Interviewer: A glutamate on the target hydrogen-bonds to the very end of our 76-residue minibinder. That target is a gamma-glutamylcyclotransferase AIG2-like domain-containing protein from Pyrinomonas.

Its sequence is: MKEHIFVYGTLRPECAPEEVKALIRGLSFVGQARVRGKLYDLGPYPGAVACDDESAEIRGDLFALPADRLRALDEYEGYDPRDERGSLFVRRRTIATLDDGQRIECWIYFYNGRVDAARLIPGGDYLDYLREKAGRR

The binder starts as: MDELLERASREIERLLRMYRDGEITEEELRRDIRRVIHAFLRYYSNSYSPDEIQEAFEELEAVAERFGFKFTPYPA

Modelled complex:
């Protein structure tokens, strides 16, 4: 059975380190998409937080994958379904909106910690954020 | 907070020595290091700023580099 996963940070192909590329290798790219939420700069990685603000969007990539690939992603993200309180990220259902307007139910990893000291990423786009930080000269 | 980072560093060193000595595989090493880092971040990083989290990762990376190992930056 095929599942869908929305990735917005270090699992995006442009960001993935070589060791992480195996986690995303062979997944079927569906398209660029957006999901409701706020994206924060947590230092070495970003974190998405659910919110009720309908104007808040996170930009990312939607992939299709076999359900049995979710365990490896959970280990990478620090999600333990038997100990959600102790998990660094938690996997939740959401709806991704593709660039053509199609809406697909998918998984997302939401950050399970506090963000009050973290910088909000403008526009919810981690790749643009990284390019702006690297290009400032 | 230095105490928590020092504890994480010692545990990572222990795991790296076990790997060097052949007691665990590279996959077990990466999994166990990731678990140490997740536990450090989950309960105690709420007191750290993103800049402090970045500095902590750099310190943990330096520990691993002394053993010739490069671990994966962390998630989402």
């Amino acid at each position: 059975m095929k599942e869908h996963i929305f990735v917005y940070g270090t699992l995006r192909p442009e960001c993935a380190p070589e060791e992480v590329k195996a986690l995303i290798r062979g997944l079927s790219f569906v398209g660029q998409a957006r999901v409701r939420g706020k994206l924060y700069d947590l230092g070495p990685y970003p974190g998405a937080v659910a919110c009720d603000d309908e104007s808040a969007e996170i930009r990312g990539d939607l992939f299709a994958l076999p359900a049995d690939r979710l365990r490896a992603l959970d280990e990478y993200e620090g999600y333990d379904p038997r100990d959600e309180r102790g998990s660094l990220f938690v996997r939740r259902r959401t709806i991704a909106t593709l660039d053509d307007g199609q809406r697909i139910e998918c998984w997302i990893y939401f950050y399970n910690g506090r963000v009050d000291a973290a910088r909000l990423i403008p526009g919810g786009d981690y790749l643009d954020y990284l390019r702006e930080k690297a290009g400032r000269r | 907070m230095d105490e928590l980072l020092e504890r994480a560093s010692r545990e990572i060193e222990r795991l790296l020595r076990m790997y060097r000595d052949g007691e665990i595989t590279e996959e077990e090493l990466r999994r166990d290091i990731r678990r140490v880092i997740h536990a450090f971040l989950r309960y105690y990083s709420n007191s750290y700023s993103p800049d402090e989290i970045q500095e902590a990762f750099e310190e943990l990376e330096a520990v691993a580099e002394r053993f010739g190992f490069k671990f994966t930056p962390y998630p989402a």

How should we read each mutant's outcome?

Designer: Every structure and outcome, including that bond to target Glu77, reflects a computed picture of the interface rather than a measurement. Each mutant is compared with the parent sequence, the best design so far.

Interviewer: Take Asn46Asp, Tyr74Pro and Pro75Gly. In binder helix 2, Asn46 grazes target Arg114. In the tail, Tyr74 makes only glancing contacts, while Pro75 rests against target Tyr45, Leu88, Phe89 and their neighbors.

Designer: This mutant is predicted to bind far better and becomes the parent sequence. Pro74 takes over that hydrophobic patch, Gly75's backbone hydrogen-bonds to target Thr10 and Glu77, and Asp46 stays peripheral. Shifting the proline may let flexible glycine fit the site, though no mutation is isolated.

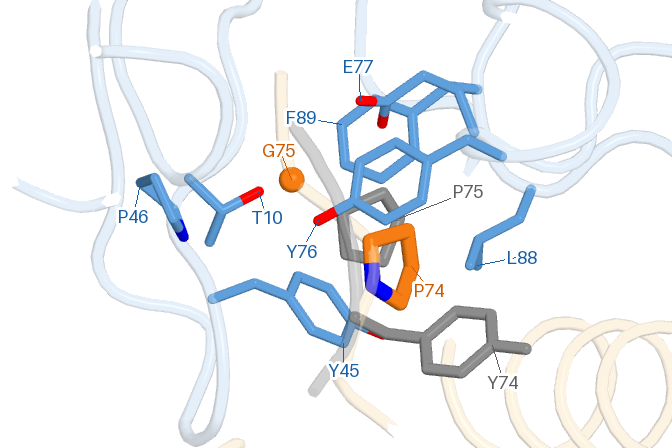
Pro75Gly and Tyr74Pro near target Thr10, Tyr45 and Phe89, with old side chains gray, new ones orange and target residues blue. Each close-up shows one of several predicted models, with close polar atoms joined by dashes; the text goes by what most predictions agree on, which may be fewer bonds.

Interviewer: What about Leu29Ala and Thr72Ser? Leu29, in helix 2, has no lasting target contact; the tail's Thr72 meets target Pro17 and hydrogen-bonds to Glu19.

Designer: The pair is computed to be favorable and is carried forward. Ser72 keeps both contacts and adds packing and a backbone hydrogen bond to Glu19, perhaps because an unbranched side chain lets the tail settle closer.

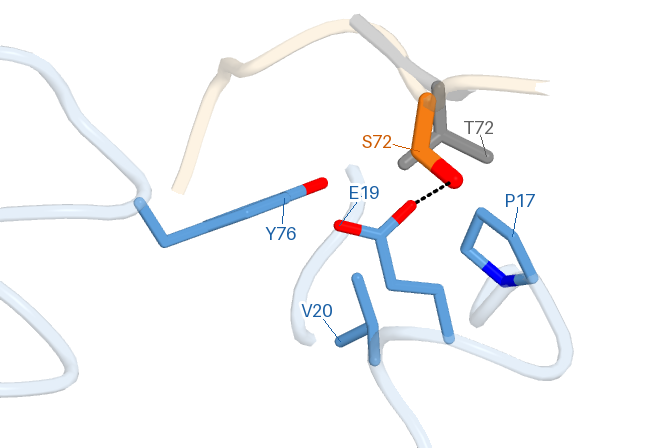
Thr72Ser beside target Pro17 and Glu19.

Interviewer: And His38Gln, Ile53Leu and Ala64Pro? His38, in helix 2, lies along target Tyr76 to Gly78. In helix 3, Ile53 touches target Pro44, and Ala64 is outside the interface.

Designer: Predicted binding is worse. Gln38 bonds to the backbone of target Glu75 and Tyr76, and Leu53 retains Pro44, but binder Ser45 loses its backbone bond to target Arg114. Proline may disrupt helix 3.

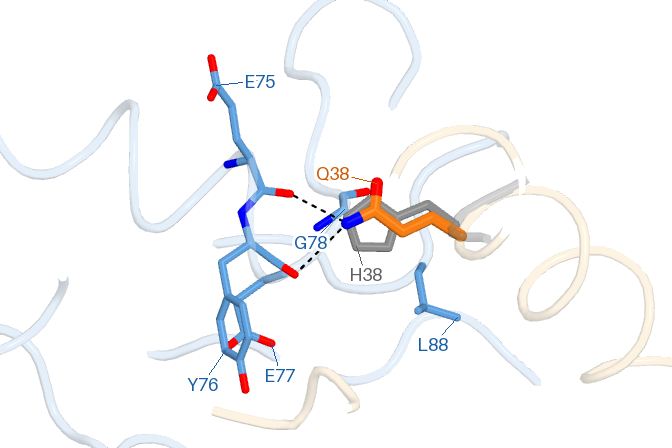
His38Gln near target Glu75, Tyr76 and Gly78.

Interviewer: Consider Ala39Lys, Ser45Ala and Phe57Trp. Ala39 has no steady partner, Ser45 meets target Tyr111 and Arg114, and Phe57, in helix 3, leans on target Pro44.

Designer: These are predicted to bind better, and all enter the parent sequence. Their partners stay the same, while binder Arg42 gains a bond to target Asn112's backbone. Alanine may stabilize helix 2 and tryptophan may cover Pro44 more fully, but the credit is shared.

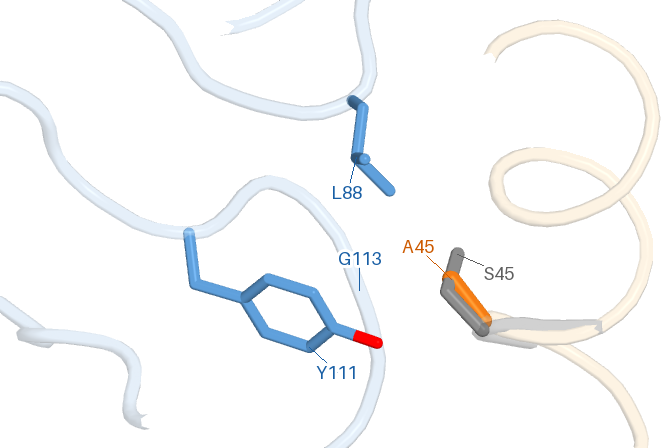
Ser45Ala near target Leu88, Tyr111 and Gly113.

Interviewer: How about Leu16Gly in helix 1, with Ile53Leu and Ala56Tyr? Only Ile53 steadily touches the target, at Pro44.

Designer: The combination is computed to be unfavorable. Leu53 still meets Pro44, but binder Ala45 slips off target Tyr111, and binder Ser72 off target Pro17. Glycine or the bulky tyrosine may disturb the binder's fold.

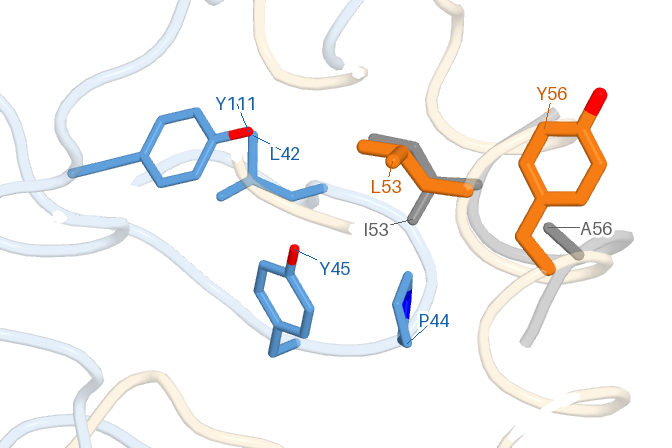
Ile53Leu and Ala56Tyr with target Pro44 and Tyr111.

Interviewer: What of Arg35Lys, His38Ala and Phe71Leu? Arg35 lacks a steady contact, His38 hydrogen-bonds to target Tyr76's backbone, and Phe71 brushes target Glu19.

Designer: Predicted binding is about the same, so the parent sequence stays. Ala38 loses that bond, Leu71 leaves Glu19, and binder Arg42 releases target Asn112. Those contacts appear dispensable.

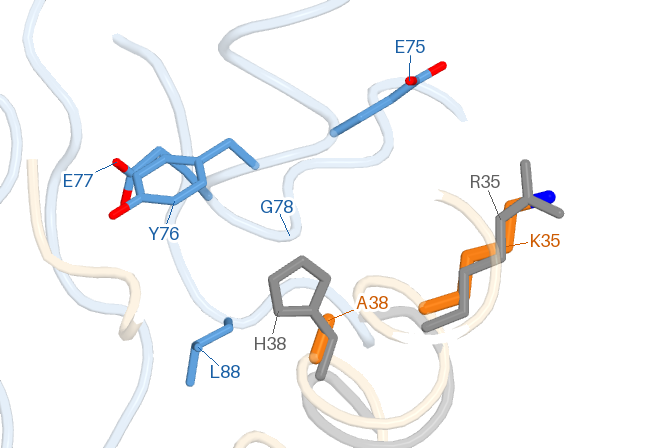
His38Ala and Arg35Lys with target Tyr76 and Gly78.

Interviewer: Then Arg34Val, Ile53Leu and Lys70Ala? Arg34, in helix 2, forms a salt bridge with target Glu19 and lies against Tyr76. Ile53 meets target Pro44, and Lys70 skims Glu19.

Designer: This mutant is predicted to bind worse. Val34 hardly reaches target Glu75, and binder Arg30 also loses its bridge to Glu19; the other mutated positions keep their partners. Valine's poor fit to helices, or Leu53, could be responsible.

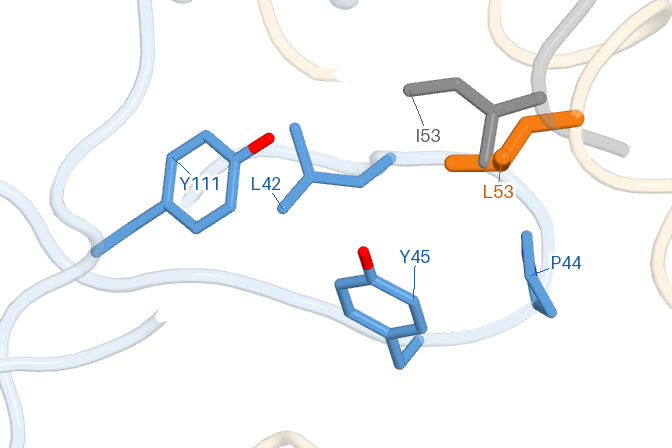
Ile53Leu near target Leu42, Pro44 and Tyr45.

Interviewer: Suppose Ile53Leu comes with Lys70Gln and Pro74Tyr. Pro74 nestles against target Tyr45, Leu88 and Phe89, its backbone bonded to Thr10.

Designer: That is computed to be strongly unfavorable. Positions 53 and 70 keep their contacts, but Tyr74 abandons the patch for target Tyr76, and the tail loses bonds to target Thr10, Leu11 and Glu77. Proline's compact, rigid ring probably holds the tail in register.

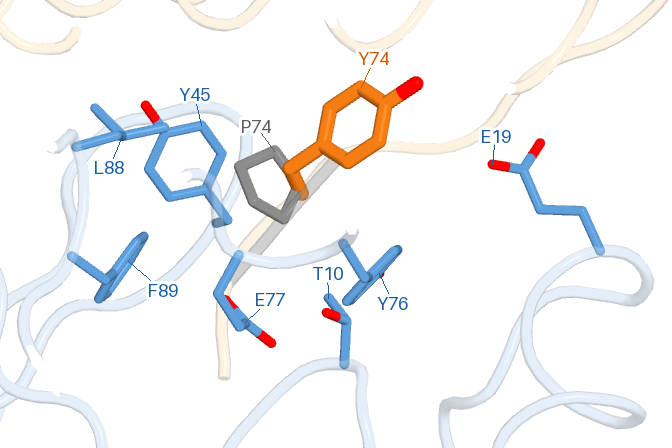
Pro74Tyr among target Tyr45, Tyr76, Leu88 and Phe89.

Interviewer: And Ala45Leu with Ile53Tyr? Ala45 touches target Tyr111 and pairs backbones with Arg114, while Ile53 sits on target Pro44.

Designer: Binding is predicted to be much worse. Tyr53 additionally reaches target Tyr45, but Leu45 loses the backbone bond, and both salt bridges to target Glu19 disappear. The extra bulk may push the helices out of position.

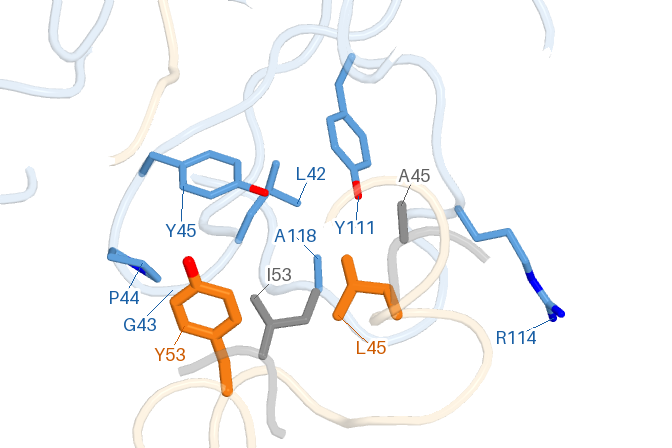
Ile53Tyr and Ala45Leu near target Pro44, Tyr111 and Arg114.

Interviewer: What happens with Pro50Leu, Phe71Ile and Ala76Gly? Pro50, in helix 3, contacts target Leu42, Ala117 and Ala118, and Phe71 grazes Glu19. Terminal Ala76 touches target Tyr8 and Tyr109 and bonds to the backbone of Tyr8, Gly9 and Leu11.

Designer: They are computed to be unfavorable. Gly76 loses the packing and the Leu11 bond, Leu50 loses Ala117, and Ile71 has no steady partner. Alanine's methyl group may help seat the terminus, although Pro50Leu could also contribute.

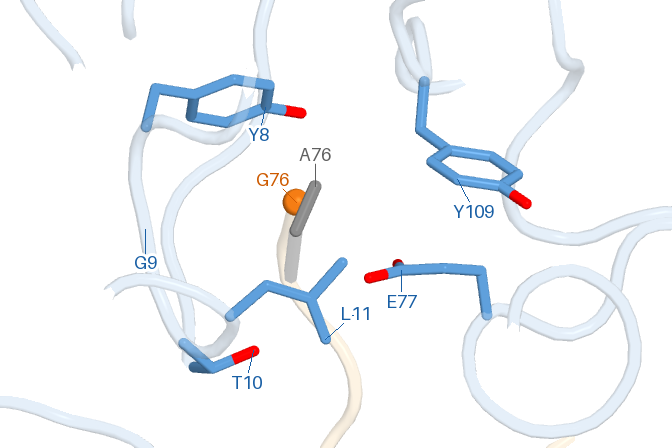
Ala76Gly near target Tyr8, Leu11 and Tyr109.

Interviewer: How does Glu13Asp, off the interface in helix 1, fare with His38Ala, where histidine lines target Tyr76 to Gly78?

Designer: The pair is computed to be roughly neutral and is not kept. Ala38 only brushes target Gly78 and Leu88, again suggesting that histidine adds little.

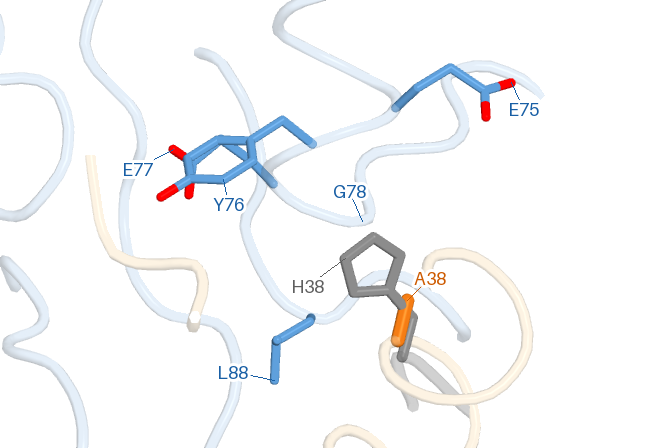
His38Ala beside target Tyr76, Gly78 and Leu88.

Interviewer: And Lys70Ile with Phe71Leu? Both original residues sit in the tail, just within reach of target Glu19.

Designer: Predicted binding hardly changes, and the parent sequence stands. Neither replacement holds a target contact, so these positions seem peripheral.

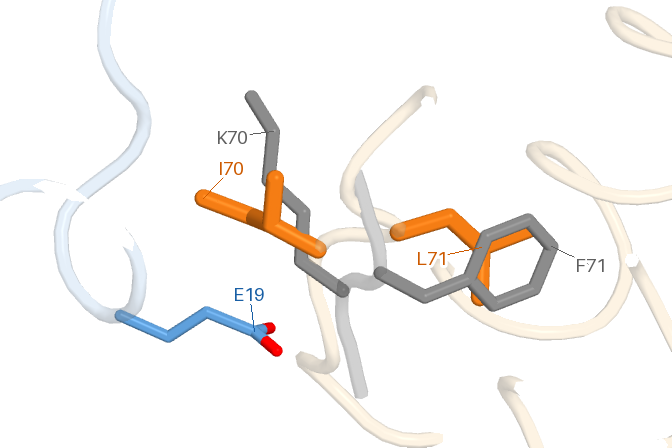
Lys70Ile and Phe71Leu with target Glu19.

Interviewer: Consider Arg42Tyr and Pro74Ser. From helix 2, Arg42 hydrogen-bonds to the backbone of target Arg85, Ser87 and Asn112; Pro74 occupies the hydrophobic patch.

Designer: This mutant is predicted to bind far worse. Of those bonds, Tyr42 keeps only Arg85, while Ser74 leaves target Tyr45 and Leu88. Tyrosine cannot match arginine's spread of hydrogen-bond donors, and serine lacks proline's nonpolar ring; either could explain the drop.

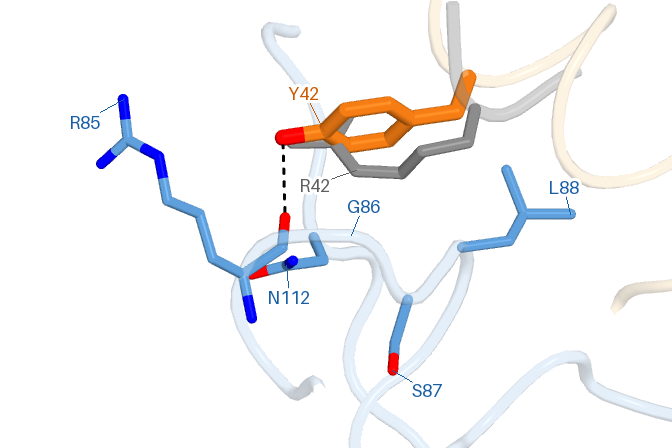
Arg42Tyr near target Arg85, Ser87 and Asn112.

Interviewer: What about Arg42Glu, Ala45Val and Gln54Arg? Arg42 holds those backbone groups, Ala45 meets target Tyr111 and Arg114, and Gln54, in helix 3, covers target Gly43 and Pro44.

Designer: Together they are computed to be highly unfavorable. Arg54 gains a salt bridge to target Asp41 but approaches positively charged Lys133. Glu42 cannot donate hydrogen bonds to carbonyls and merely touches target Leu88, while Val45 loses the Arg114 bond. The losses probably outweigh the new bridge.

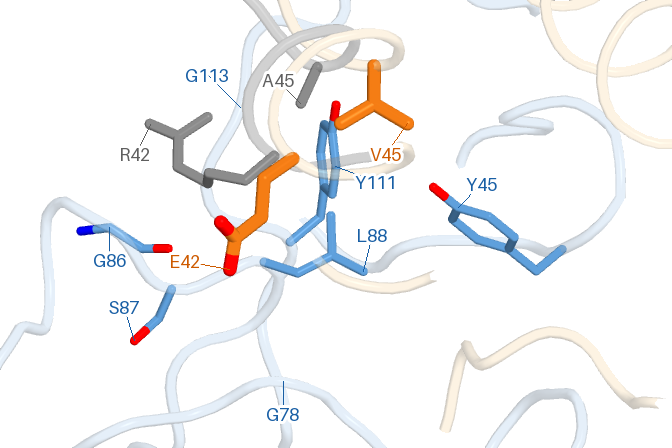
Arg42Glu and Ala45Val near target Ser87, Leu88 and Tyr111.

Interviewer: And Arg34Gln with Phe71Ile? Arg34 bridges to target Glu19, which Phe71 lightly touches.

Designer: The mutant is predicted to bind about as well and is not adopted. Gln34 bonds to target Glu75's backbone, and Ile71 still grazes Glu19. Both Glu19 salt bridges vanish, so either they matter little or the new bond compensates.

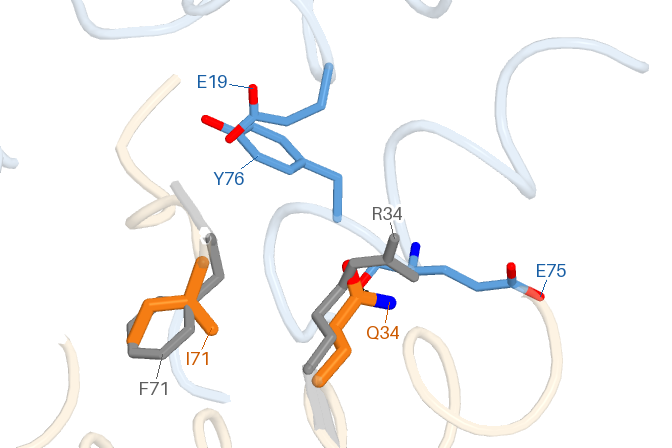
Arg34Gln and Phe71Ile with target Glu19, Glu75 and Tyr76.

Interviewer: How about Leu41Met, Arg42Lys and Ala76Asp? Leu41, in helix 2, rests on target Tyr45 and Leu88, Arg42 makes its backbone contacts, and Ala76 sits against the target's Tyr8 loop.

Designer: Predicted binding is far worse. Met41 loses Tyr45, and Lys42 hydrogen-bonds only to target Asn112. Asp76 bonds extensively to the loop but brings negative charge close to target Glu77. Repulsion and the loss of arginine are both plausible causes.

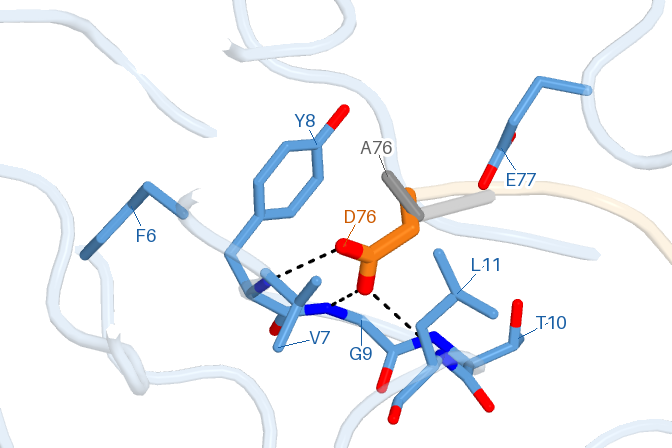
Ala76Asp among target Tyr8, Gly9, Thr10 and Glu77.

Interviewer: Which design comes out best overall?

Designer: The one carrying Leu29Ala, Ala39Lys, Ser45Ala, Asn46Asp, Phe57Trp, Thr72Ser, Tyr74Pro and Pro75Gly. It is predicted to bind far better than the start, with a confidently modelled interface.

Its sequence is: MDELLERASREIERLLRMYRDGEITEEEARRDIRRVIHKFLRYYADSYSPDEIQEAWEELEAVAERFGFKFSPPGA

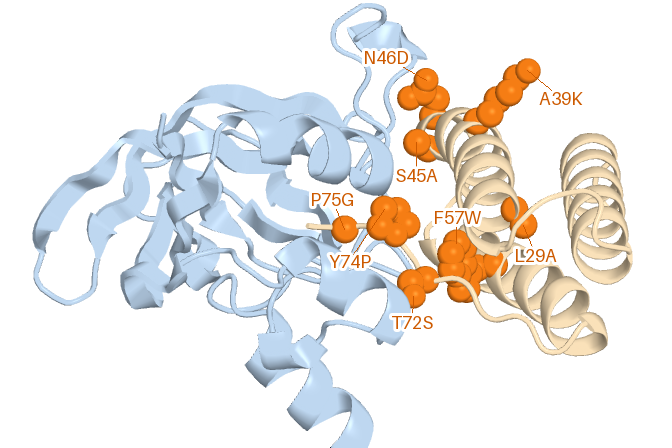
The final complex, with the target pale blue, the binder pale orange and side chains that differ from the start as orange spheres.

Interviewer: So what does this target want from a binder?

Designer: The predictions favor a compact tail: Ser72 bonding to target Glu19, Pro74 on target Tyr45, Leu88 and Phe89, and small Gly75 and Ala76 offering their backbones to the target's Tyr8 loop and Glu77. On helix 2 they favor hydrophobic Leu41, arginine at 42 to engage the target's backbone, and a small residue at 45. On helix 3, Ile53 and Trp57 supply nonpolar cover for target Pro44. Binder positions 38, 70 and 71 appear more forgiving, and 34 accepts glutamine.

The predictions disfavor replacing Arg42 or Pro74, adding bulk at 45, placing negative charge at 76, and putting proline or glycine inside helices. Every mutant replacing Ile53 is also predicted to bind worse. Because these mutations all come in combinations, each preference remains an inference.